Interviewer: The target is a HEPN domain-containing protein from Gammaproteobacteria.

Target sequence: MGVPSQEELTQALSTAAKMREQDKDPDHLAKCLLNQHYQLELMNKVVKAAKVYLRSGHGSREHSQLLKAIEQVEQHEHNSTDDLTKRPL

Starting minibinder sequence: DDPDDDKKRRRARAIISQIENIIKALLNLIKNYLKGGGKYSSKARRKFRNSISILRDAWEAALLALASLVN

The predicted pose of the binder on its target:
Amino acid sequence: MGVPSQEELTQALSTAAKMREQDKDPDHLAKCLLNQHYQLELMNKVVKAAKVYLRSGHGSREHSQLLKAIEQVEQHEHNSTDDLTKRPL
Amino acid sequence: DDPDDDKKRRRARAIISQIENIIKALLNLIKNYLKGGGKYSSKARRKFRNSISILRDAWEAALLALASLVN
């Protein structure tokens, strides 16, 4: 109920990794959590690049770096969608 | 066919769908901003920065909701 904590996320990621190592993830919930966490990390790079682009006054180099970060997220999103279509959920 | 398991699976699907929508919204917001070629007022730049922060925070909240289903 209160503010979500990094501790709760860290615990869930550890649990998810154990579920996958033990092959005890029949609903693919652990797999989904791990994939979404990784995707959030990639998107954090996009958000950071966007903020740098703004601070640079829309610099050309920063524009290119932002496009590269977006491309990484889009590539992973495509692969994750393929994984989701194979899950029993 | 346990009803509690079905409820958890439905909740997980709803959270995943929400995350996918947030991702699309974030990417579209940023891409559309880039199409403007930098011709933005300070007010428009601030609104863009705030909008990406709001969507990123919504994504983190949805991820934590998914995490609670694992715990």

Designer: Every structure here, like every gain, loss or lack of change, is a computational estimate rather than a measurement.

Interviewer: The first candidate is L64R, in the binder's second helix, where leucine rests against target L9. What happens?

Designer: It is predicted to bind worse. Arginine forms a salt bridge with target E8, but the L9 contact goes, as does binder R13's hydrogen bond to the backbone of target L89. The charge pair probably cannot repay those losses, so leucine stays.

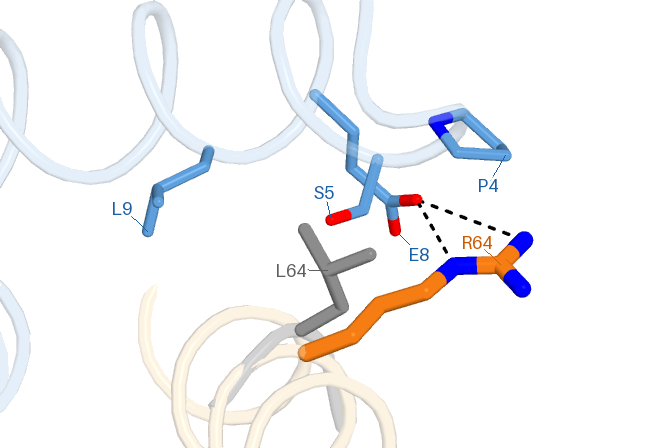
L64R beside target P4, S5, E8 and L9, with the old side chain gray, the new one orange and target residues blue. Here and below, any dashes link polar atoms that lie close in one sampled model; a bond that most other predictions lack is treated as absent in the text.

Interviewer: What about L55Y, in the same helix? That leucine has no stable contact with the target.

Designer: The modelled interface improves, and L55Y enters the parent sequence. Tyrosine finds no lasting partner either. Elsewhere, binder L27 gains contact with target I70, and binder R49 nears the similarly charged target K51. These contacts don't clearly explain the gain.

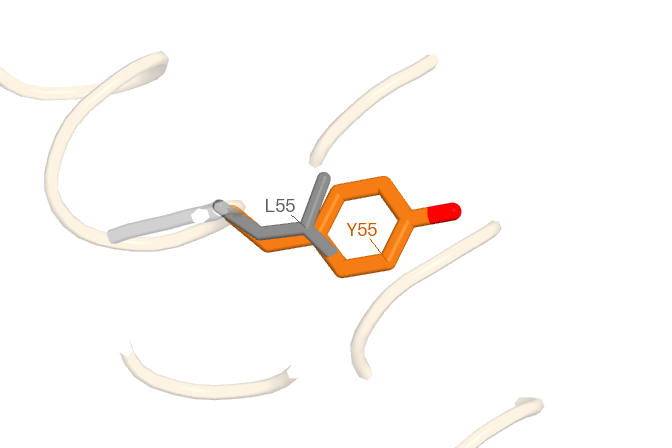
L55Y, with no target residue near enough to draw.

Interviewer: And Y33R/E60Q? In the first helix, Y33 lies against target Y53 and L54 and hydrogen-bonds to H58. In the second, E60 grazes target L40.

Designer: Predicted affinity is far lower, and no reliable bound arrangement emerges. Losing the aromatic ring may matter, but neither substitution can be singled out.

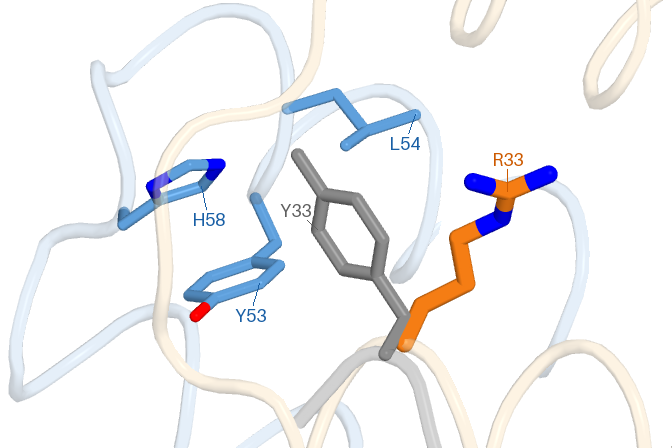
Y33R with target Y53, L54 and H58.

Interviewer: Binder L63, in the second helix, sits among target L9, L33, Q36, H37 and L40. How does L63W fare?

Designer: The modelled interface deteriorates sharply. Tryptophan reaches target L13 but loses L40, and contacts shift on both binder helices. The ring is probably too bulky for a site that accommodates leucine.

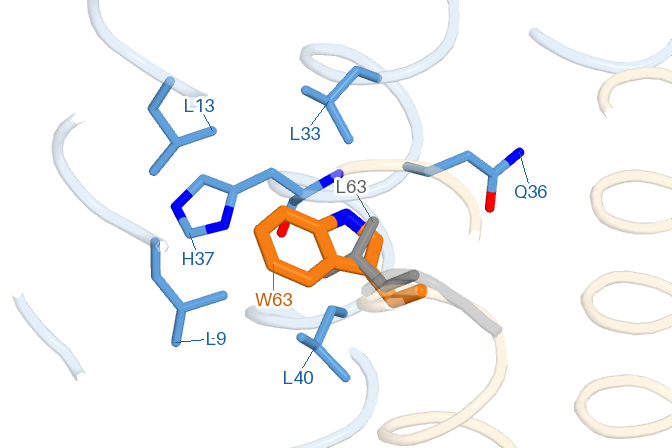
L63W among target L9, L13, L33, Q36, H37 and L40.

Interviewer: E60W/L63K replaces that same leucine, along with the glutamate brushing target L40. What follows?

Designer: This candidate is predicted to bind far worse, and its placement on the target is uncertain. Burying a charged lysine among leucines is a plausible cost, though the tryptophan could contribute.

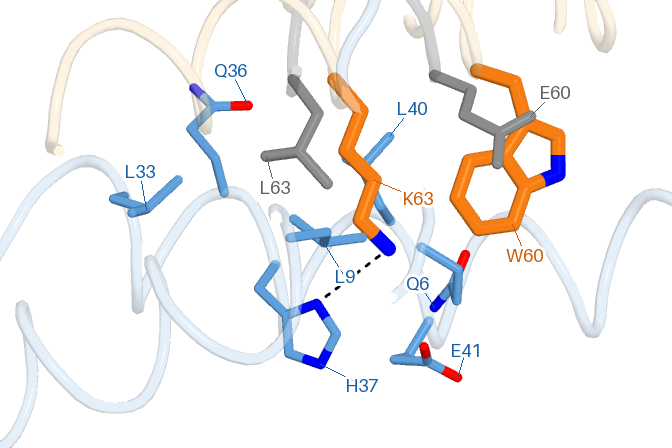
E60W/L63K with target Q6, L9, L33, Q36, H37, L40 and E41.

Interviewer: Take R9W/L69F. In the first helix, R9 touches target L89 and forms a salt bridge with D27. In the second, L69 meets target L29.

Designer: The pair is predicted to be deleterious. Tryptophan still touches target D27 but cannot pair with its charge and loses L89, while phenylalanine only skims L29. Either change could be responsible.

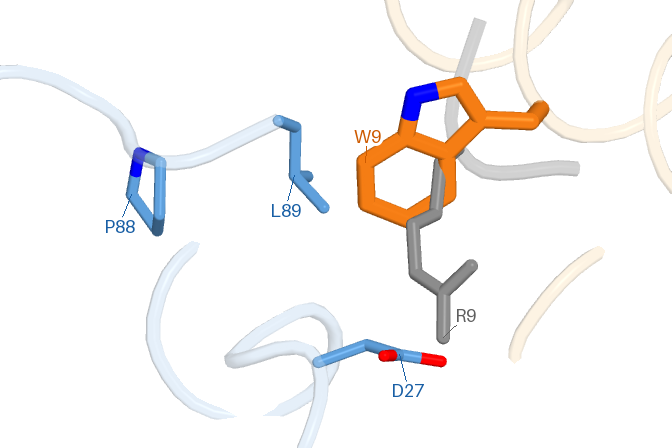
R9W near target D27, P88 and L89.

Interviewer: What if that arginine alone changes, as R9E?

Designer: The modelled interaction gets much weaker. Glutamate has no stable partner, binder R13 lets go of target L89, and binder L69 leaves target L29. Repulsion from target D27 likely adds to the loss of the salt bridge.

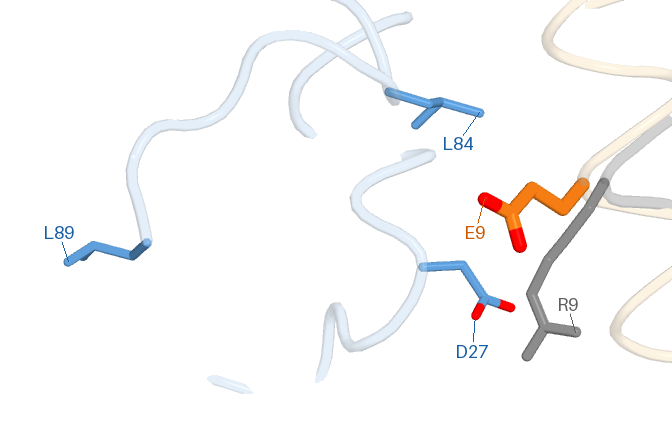
R9E near target D27, L84 and L89.

Interviewer: Next is Y33H/R56Q. The tyrosine contacts target Y53, L54 and H58, while R56, in the second helix, hydrogen-bonds to target N44 and touches V47.

Designer: Predicted affinity is much lower. Histidine retains only target L54, glutamine only V47, and binder R45 loses target H58. The missing hydrogen bonds may be the cause, but this pair doesn't show which substitution matters more.

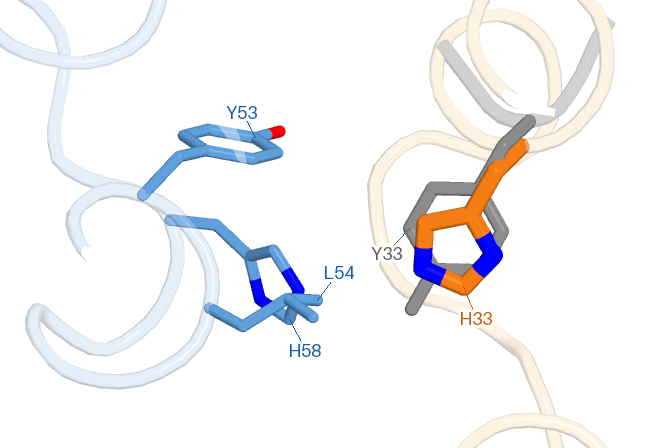
Y33H with target Y53, L54 and H58.

Interviewer: How about L27V/S53E? L27, in the first helix, lies against target M43, I70 and V73, and S53, in the second, just reaches target K51.

Designer: It is predicted to be neutral. Valine gives up those hydrophobic partners for target E74, while glutamate forms a salt bridge with K51. A loss and a gain may cancel. The parent sequence still carries only L55Y.

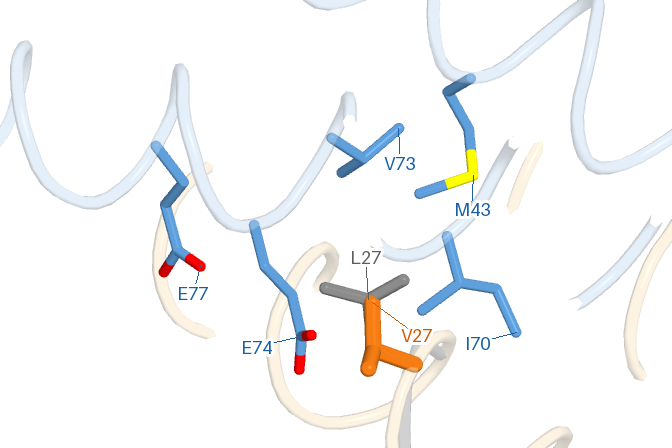
L27V with target M43, I70, V73, E74 and E77.

Interviewer: Binder I23, in the first helix, touches target Q39 and E77. What does I23R do?

Designer: It is predicted to bind far better and joins the parent sequence. Arginine keeps both contacts, adding a hydrogen bond to target Q39 and a salt bridge with E77. A long, positive side chain seems to suit these polar neighbours, with which isoleucine's side chain cannot form such bonds.

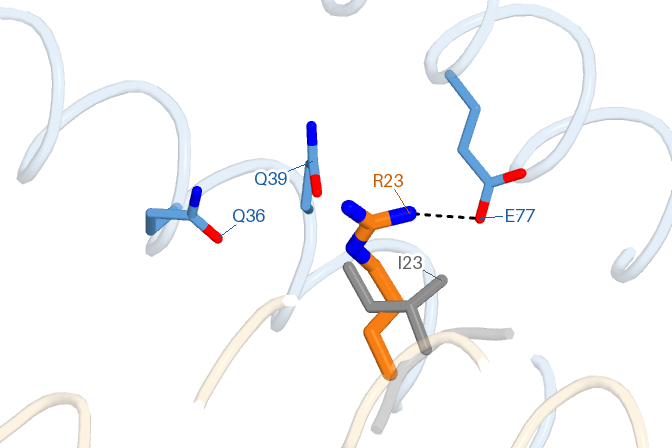
I23R with target Q36, Q39 and E77.

Interviewer: Consider R56Q/W59A, in the second helix. R56 now touches target L40 and hydrogen-bonds to N44, and W59 covers target Q39, L40 and M43.

Designer: The modelled interaction gets stronger, so both are kept. Glutamine bonds to target N44 and touches V47, while alanine hardly reaches L40. Binder I19 and E20 gain contacts with target Q36, though binder R23 loses its salt bridge. Removing bulk may let the first helix settle differently, but the credit belongs to the pair.

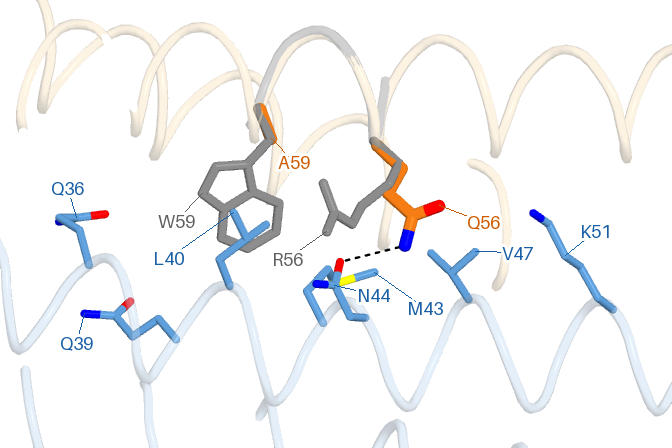
R56Q/W59A with target Q36, Q39, L40, M43, N44, V47 and K51.

Interviewer: On this parent sequence, what about Y33H alone? Tyrosine still meets target Y53, L54 and H58.

Designer: Predicted affinity is about the same, and tyrosine stays. Histidine loses target Y53 but keeps L54 and the hydrogen bond to H58, which may suffice. Since Q56 is present here too, the earlier Y33H/R56Q result apparently depends on the surrounding sequence.

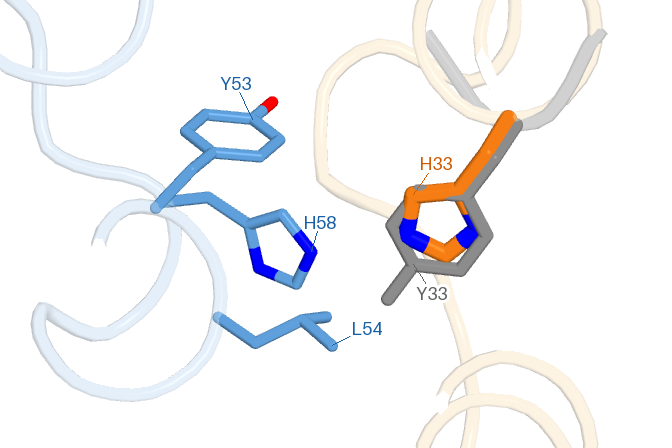
Y33H beside target Y53, L54 and H58.

Interviewer: Its neighbour L34 rests on target Y53 and L66. How does L34M compare?

Designer: The modelled interface is no better or worse. Methionine keeps target L66 and trades Y53 for H63 and L67, suggesting an even exchange of packing. It is not carried forward.

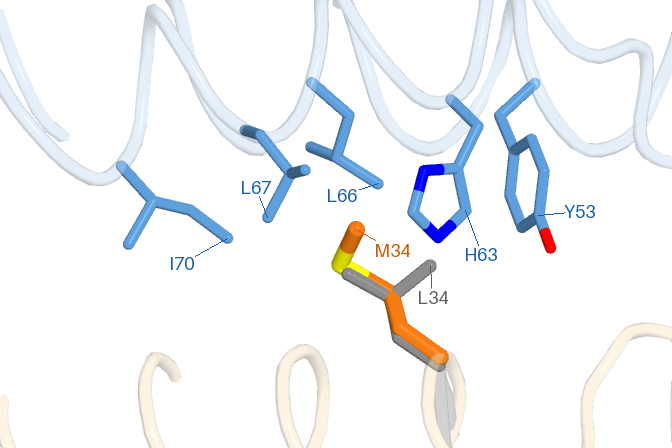
L34M with target Y53, H63, L66, L67 and I70.

Interviewer: And R13M/A67L? R13, in the first helix, touches target L89 and hydrogen-bonds to its backbone. A67, in the second, sits against target L33.

Designer: That candidate is predicted to bind worse. Leucine adds target A12, but methionine makes no stable contact, and binder R9 also loses target L89. The cost could be the missing hydrogen bond, crowding by leucine, or both.

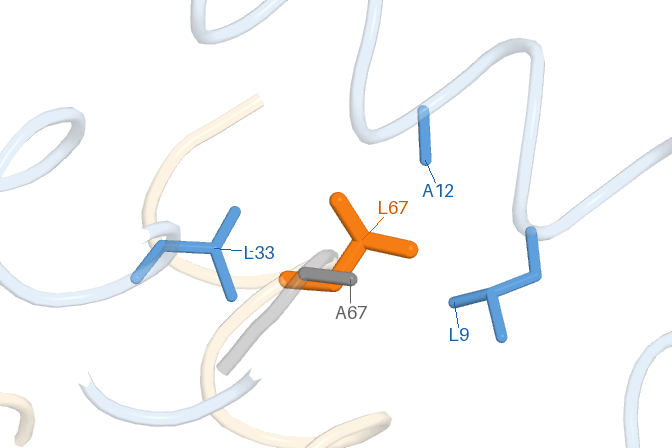
A67L with target L9, A12 and L33.

Interviewer: D5, early in the binder's first helix, has no regular target partner. What comes of D5R?

Designer: The substitution is predicted to be neutral and is left out. Arginine does form a salt bridge with target D27, but binder R9 already pairs with that charge, so another partner may add little.

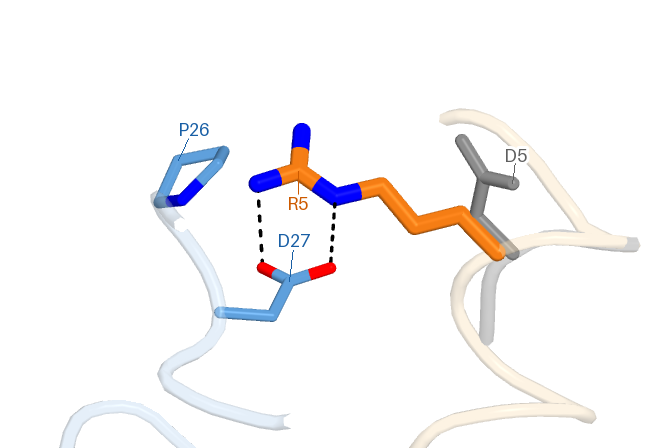
D5R near target P26 and D27.

Interviewer: Binder E60 now rests against target L40. What about E60M?

Designer: Predicted affinity hardly moves. Methionine only brushes target L9 and N44, apparently finding no snug hydrophobic site. Glutamate remains.

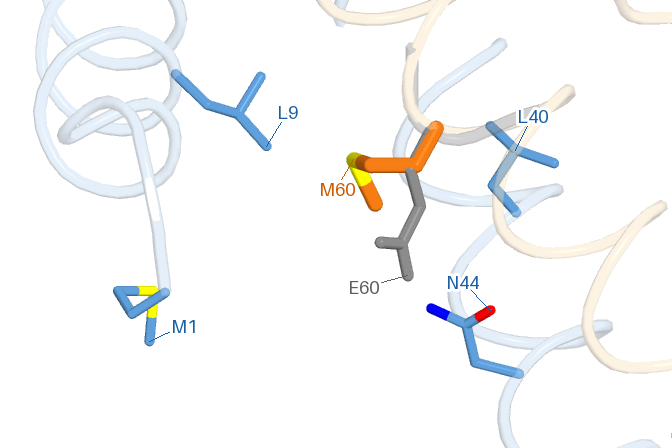
E60M with target M1, L9, L40 and N44.

Interviewer: L34M/A61D changes the leucine on target Y53 and L66, plus a second-helix alanine with no stable target contact. How does it fare?

Designer: The modelled interaction is about as strong as before, so neither is kept. Methionine again meets target H63, L66 and L67. Aspartate finds no partner, which is probably why it is tolerated.

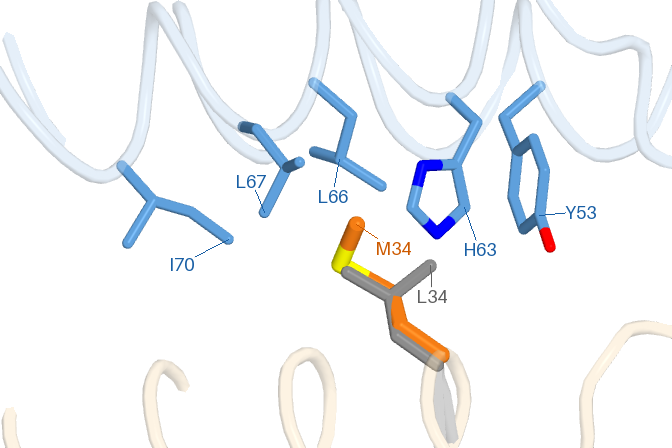
L34M beside target Y53, H63, L66, L67 and I70.

Interviewer: E20, in the first helix, hydrogen-bonds to target Q36. What happens with E20A?

Designer: It is predicted to be neutral, and glutamate stays. Alanine makes no lasting contact, so that hydrogen bond seems to contribute little.

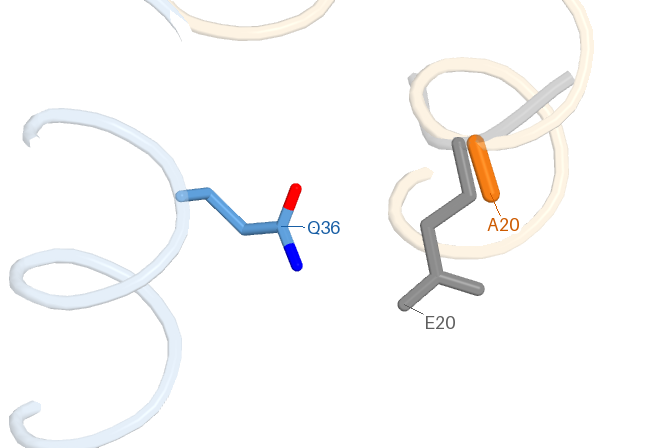
E20A near target Q36.

Interviewer: Which design comes out best overall?

Designer: The one carrying I23R/L55Y/R56Q/W59A, which is predicted to bind far better than the start, with a confidently modelled interface.

Final sequence: DDPDDDKKRRRARAIISQIENIRKALLNLIKNYLKGGGKYSSKARRKFRNSISIYQDAAEAALLALASLVN

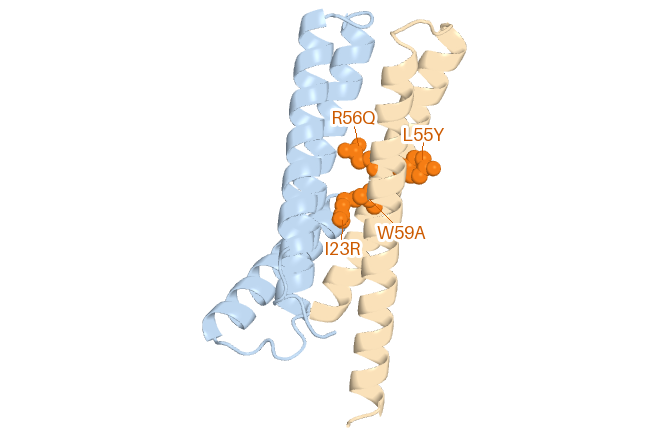
The whole final complex, with the target pale blue, the binder pale orange and side chains that differ from the start as orange spheres.

Interviewer: So what does this target want from a binder?

Designer: The predictions favor a helical pair with a hydrophobic face and well-placed polar partners. Binder L26, L27 and I30 cover the patch around target M43, V47, L66 and I70, while binder L63, L64 and V70 cover the region around target L9 and L33. Leucine is preferred over tryptophan at 63 and over arginine at 64.

Arginine is favored at binder position 23, hydrogen-bonding to target Q36 and Q39, and at 9, opposite target D27, where a negative charge is best avoided. Position 33 appears to suit a ring that can hydrogen-bond to target H58, and 34 accepts leucine or methionine. Tyrosine is favored at 55, for no evident reason.

On the weaker evidence of paired substitutions, the predictions also favor glutamine at 56 with alanine at 59, retaining binder R13 against target L89, and keeping charge out of position 63. They give little reason to add bulk or salt bridges for their own sake, especially at the expense of existing hydrophobic packing.